The target is a response regulator receiver protein from Ferroglobus: MGLKVLVVEDDPVVREILKTILKDHFVIEADNGEEAVKLYKYHKPDVVLMDIVLPDKDRIQATEEILKEDENAVIIGITAFAAAKKEAMLKAGAKEVIEKPLNRTKILEAIERYAKAK

The starting binder is an antibody Fv: VH: EVQLVESGGALVQPGRSLRLSCAASGFTISESFMHWVRQAPGKGLEWVSGIAPSGSIYGYADSVKGRFTISRDNAKNSLYLQVNSLRAEDTALYYCVKIDYKIEGDNLQLTPSSYWGQGTLVTVSS VL: DIVMTQFPLSLPVTPGEPASISCRSSQSLVNILGFTRLDWYLQKPGQSPQLLIYLVSNRASGVPDRFSGSGSGTDFTLKISRVEAEDVGVYYCMQSLRRVTFGQGTRLEIK

The site centres on the target helix that begins at P12, with the acidic D10 and D11 just before it, a hydrophobic patch around D51 and I78, and the stretch from K100 to T105. CDR-H1 and H2 lie against P12, V13 and E16, while CDR-H3 reaches I17 and R104. CDR-L1 sits between V14 and L102, and CDR-L3 meets D10 and D11.

Binder residues are marked HC (heavy chain) or LC (light chain), unmarked residues are the target's, and numbering runs sequentially along each chain. Every structure and effect here is computed, and none is measured. Each trial edits the baseline, the best design so far.

Trial 1 makes HC I57W and HC N107K, and the variant's predicted affinity rises above that of the start. The CDR-H2 isoleucine has no lasting contact, whereas the tryptophan reaches P12, and proline rings make good partners for aromatic faces. In CDR-H3, the lysine only grazes L102 and N103, as the asparagine does. HC S54 and HC S56 add hydrogen bonds to E16 and K19 respectively, while HC Y101 loosens from V13. The tryptophan is the likelier contributor, though the edits are not separated. Both enter the baseline.

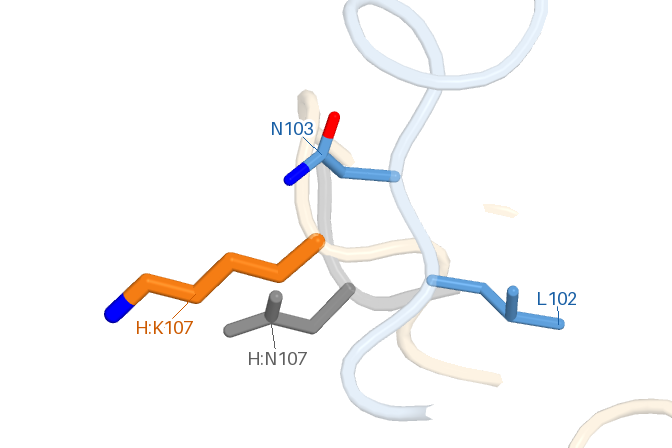
HC N107K is shown near L102 and N103, with the old side chain gray, the new one orange and target residues blue. Here and below, any dashes link polar atoms that lie close in one sampled model; the text follows the consensus of the predictions, so the two can differ.

Trial 2 brings HC L108E and LC G34D, and predicted binding holds about steady. The CDR-H3 leucine rests against I21 and L102 through R104, but glutamate merely brushes P101 and L102. In CDR-L1, the aspartate forms a salt bridge with K100, which glycine hardly reaches. The new ion pair may offset the lost hydrophobic contact, or neither may count for much. Neither edit is kept.

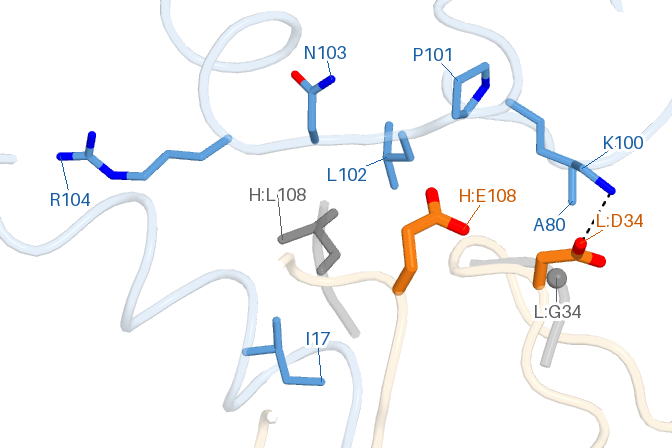
HC L108E and LC G34D are shown with target residues including I17, K100, L102 and R104.

In trial 3, HC D106P with LC V30L seems to make little difference to predicted binding. The CDR-H3 aspartate hydrogen-bonds to R104 and T105, and proline, lacking both a backbone NH and a polar side chain, gives up those bonds. The longer leucine in CDR-L1 keeps F81 and adds V53. Either that compensates, or the aspartate's bonds are worth less than they look. The baseline stands.

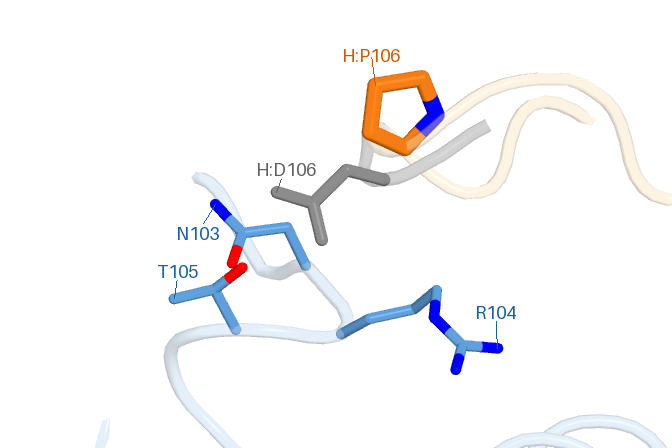
HC D106P is shown beside N103, R104 and T105.

In trial 4, HC I103Q and HC L108R are predicted to weaken binding. The glutamine still touches I17, but brings a polar amide to a hydrocarbon neighbour. The arginine loses all the leucine's steady contacts, perhaps because it is poorly suited to a surface bordered by K100 and R104. Either change could be responsible, and both are dropped.

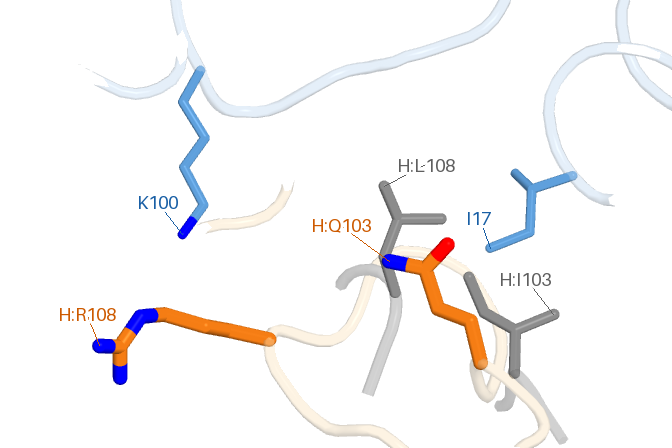
HC L108R and HC I103Q are shown with I17 and K100, the old binder overlaid on the new pose.

For trial 5, HC P53R with HC D106S, the computed result is a loss. The CDR-H2 proline sits against E16, and arginine makes only glancing contact there despite the complementary charge. Serine retains none of the aspartate's contacts with N103 through T105. Those hydrogen bonds also go in trial 3 without a net penalty, so the proline's removal may matter here, possibly through loop shape. The baseline is unchanged.

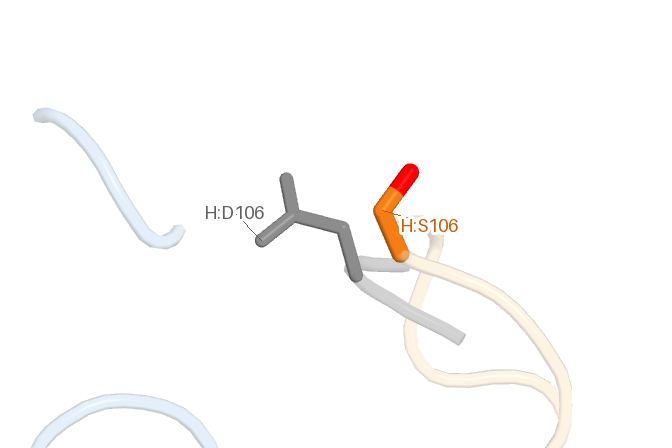
HC D106S is shown with the old binder overlaid on the new pose and no target residue near enough to draw.

Trial 6 puts LC I32M in place, and the binder is predicted to outperform the baseline. The CDR-L1 isoleucine contacts E9, V14, D51, V53 and I78. Methionine gives up V53 but reaches L18 and L49, and a hydrogen bond involving the backbone forms with E9. Nearby, LC R37 settles against D11. A longer, unbranched side chain appears to fit further in towards the target's strands. This gain belongs to a single edit, which is carried forward.

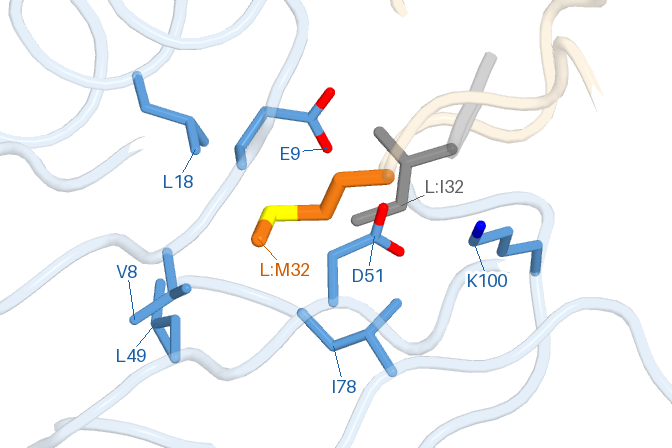
LC I32M is shown among target residues including E9, L18, L49, D51 and I78.

Trial 7 makes HC W57L and LC N31E, and predicted affinity sinks below the baseline. Leucine fails to hold the tryptophan's contact with P12. The CDR-L1 asparagine hydrogen-bonds to D11 and K100, whereas glutamate keeps only the contact with V14 and puts a negative charge in an acidic neighbourhood. The binder repositions, and HC S54 and HC S56 both lose their bonds to K19. Both edits are discarded.

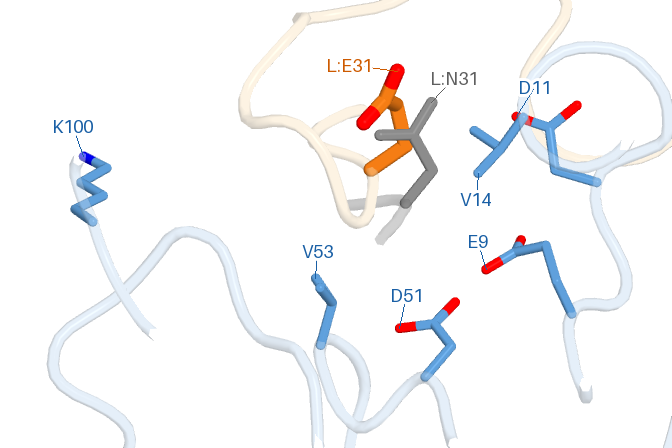
LC N31E is shown with target residues including E9, D11, V14, D51 and K100.

With HC Y101R and LC N31Q in trial 8, modelled binding weakens. The CDR-H3 arginine skims V13 much as the tyrosine does. Glutamine preserves the asparagine's amide yet loses the same bonds to D11 and K100 as glutamate, and LC M32 slips from L18. Charge alone therefore cannot explain the lost bonds, and side-chain length probably matters, although the arginine may share in the decline. Neither edit stays.

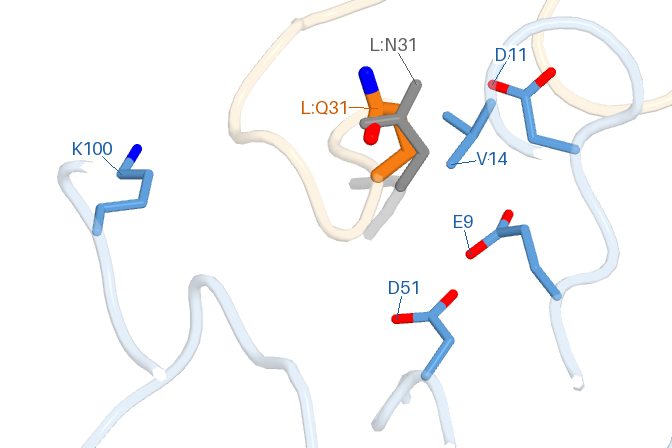
LC N31Q is shown with E9, D11, V14, D51 and K100.

In trial 9, HC I29V with HC W57I seems to hurt predicted binding. HC position 29, in CDR-H1, stays clear of the target with either residue. Restoring isoleucine at HC 57 removes its contact with P12, and HC F33 loses P12 too, although HC Y58 picks it up. The bond from HC S56 to E29 also goes. Together with trials 1 and 7, this points to tryptophan at HC 57 without isolating it. The baseline stays.

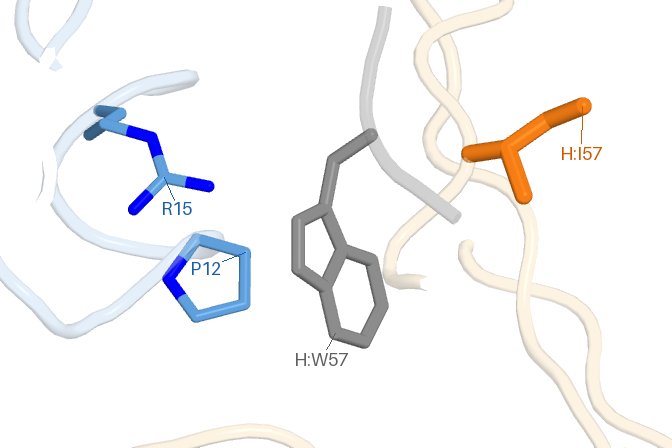
HC W57I is shown beside P12 and R15.

In trial 10, HC F33L alone is predicted to weaken binding. The CDR-H1 phenylalanine spans P12, V13 and E16, while leucine reaches only P12. HC S54 also loses its backbone-mediated bond to E16, and LC L97 eases off D11. Hydrophobicity apparently is not enough to cover this helix face without the breadth of the ring. The phenylalanine is retained.

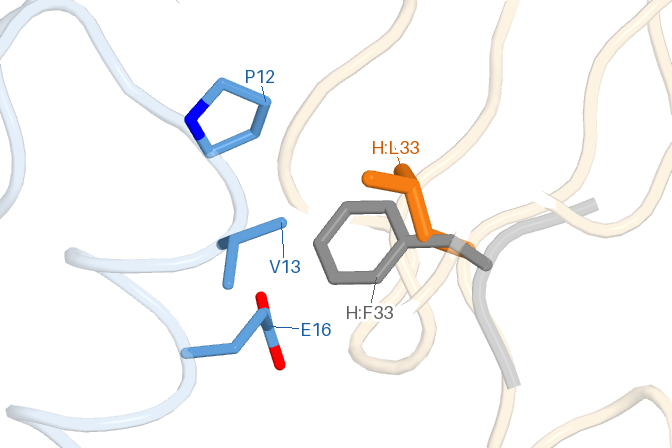
HC F33L is shown against P12, V13 and E16.

For trial 11, HC I103V with LC L97Y, the computed result is a gain. Valine keeps the isoleucine's contact with I17. In CDR-L3, tyrosine preserves the leucine's contacts with D10 and D11, including the main-chain bond to D11, and adds a hydrogen bond to D10, a natural partner for its hydroxyl. Elsewhere, HC D106 bonds to T105 and LC L33 pairs with the backbone of L102, while LC M32 loses L18. The tyrosine offers the more obvious explanation, but the credit cannot be divided. Both edits join the baseline.

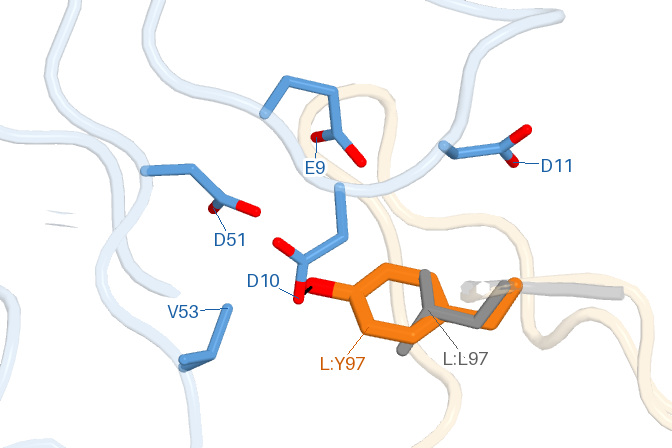
LC L97Y is shown with E9, D10, D11, D51 and V53.

With HC D106G and LC L33N in place in trial 12, the binder is predicted to fall far short of the baseline. Glycine loses the bonds to R104 and T105 and may loosen CDR-H3. In CDR-L1, asparagine keeps V14 and touches K100, but forfeits the leucine's contact with I17 and its main-chain bond to L102. The binder moves, and LC N31 releases D11. Loosening both holds on the L102 to T105 stretch at once may explain the size of the loss. Both edits are dropped.

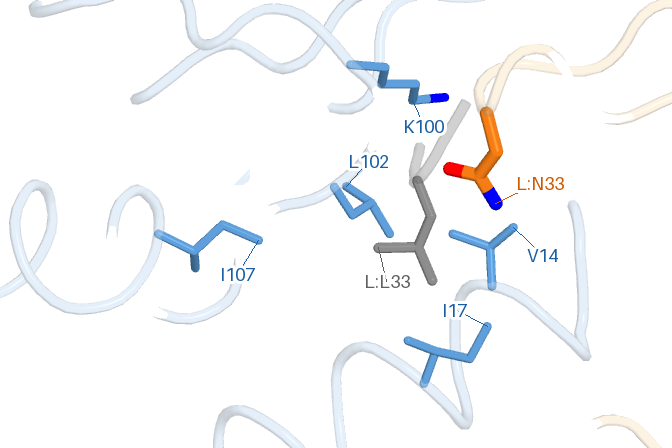
LC L33N is shown among V14, I17, K100, L102 and I107.

Trial 13 makes HC A52V and HC Q109T, and predicted affinity rises above the baseline. The CDR-H2 valine lies against E16 as alanine does, and neither residue at HC 109 in CDR-H3 engages the target. HC Y101 regains V13, while HC F33 loses P12 and HC S56 loses a bond to E16. The contacts do not explain the gain, though these β-branched residues might steady their loops. Both are carried forward.

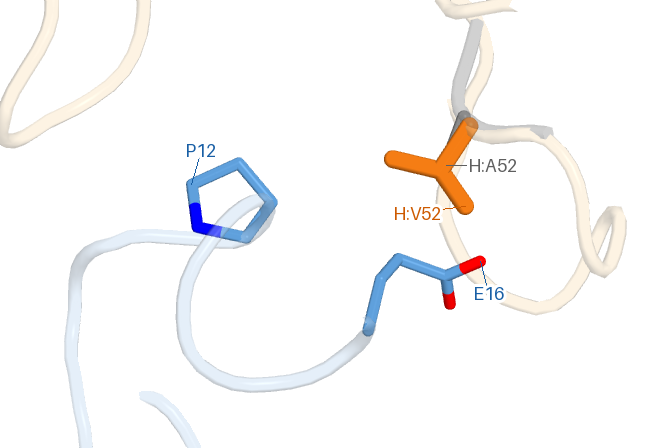
HC A52V is shown near P12 and E16.

With HC D106A and LC N31R in trial 14, predicted binding weakens. Alanine keeps the main-chain bond to R104 but loses N103 and T105. Arginine touches D11 without forming a salt bridge, and gives up the asparagine's hydrogen bonds and its contact with V14. The adjacent LC M32 loses V7, L49 and its bond to E9, though it gains V14. Even a complementary charge seems unable to replace the short amide. Neither edit is kept.

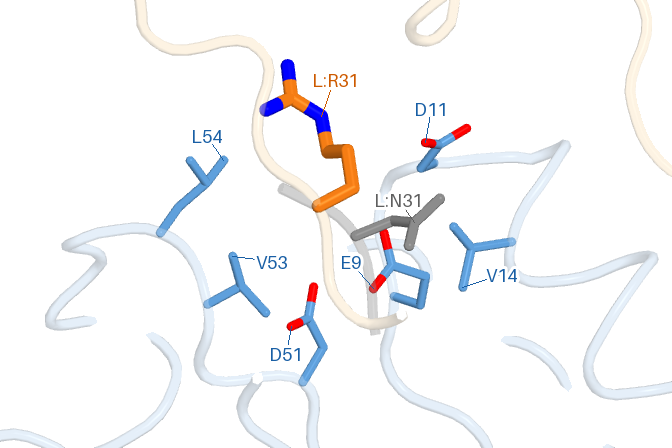
LC N31R is shown with target residues including E9, D11, V14 and D51.

The best design is the one from trial 13, which carries HC A52V, I57W, I103V, N107K and Q109T with LC I32M and L97Y. It is predicted to bind far better than the start, and its interface is modelled with confidence.

Its sequence is: VH: EVQLVESGGALVQPGRSLRLSCAASGFTISESFMHWVRQAPGKGLEWVSGIVPSGSWYGYADSVKGRFTISRDNAKNSLYLQVNSLRAEDTALYYCVKIDYKVEGDKLTLTPSSYWGQGTLVTVSS VL: DIVMTQFPLSLPVTPGEPASISCRSSQSLVNMLGFTRLDWYLQKPGQSPQLLIYLVSNRASGVPDRFSGSGSGTDFTLKISRVEAEDVGVYYCMQSYRRVTFGQGTRLEIK

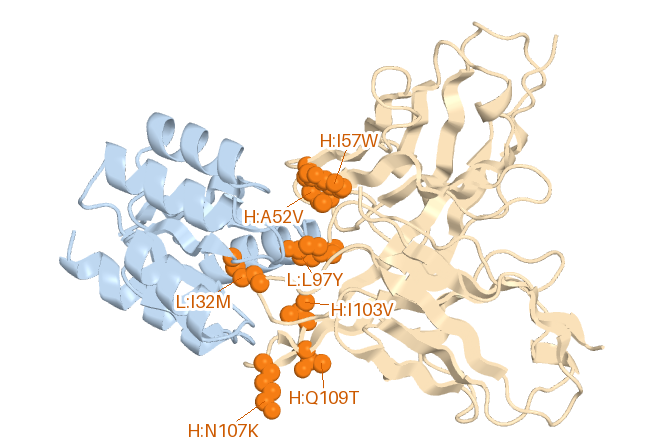
The final complex is shown with the target pale blue, the binder pale orange and the side chains that differ from the start as orange spheres.

The predictions favor aromatic cover for the start of the target helix, with HC F33 over V13 and E16 and HC W57 against P12. They favor a long, flexible hydrophobe, LC M32, reaching towards V7, L49 and I78. Of these, HC 33 and LC 32 have the firmest support, since each is tested alone.

Around D10 and D11, the favored design offers hydrogen-bond donors and positive charge: a short amide at LC N31, a hydroxyl at LC Y97, and salt bridges from LC R37 and LC R98. HC S54 and HC S56 supply small hydroxyls for E16, K19 and E29, alongside the compact HC V52 and HC P53. Aliphatic side chains at LC L33, HC V103 and HC L108 cover V14, I17 and I21. HC D106 bonds to R104 and T105, though a variant with proline there holds level.

The predictions argue against shrinking the aromatics at HC 33 and HC 57, lengthening LC N31, or putting polar residues on the hydrophobic surface around I17 and I21, bearing in mind that most of this evidence comes from paired edits. An opposite charge nearby is not enough by itself, as the arginines at HC 53 and LC 31 form no salt bridge and both appear in designs predicted to bind more weakly.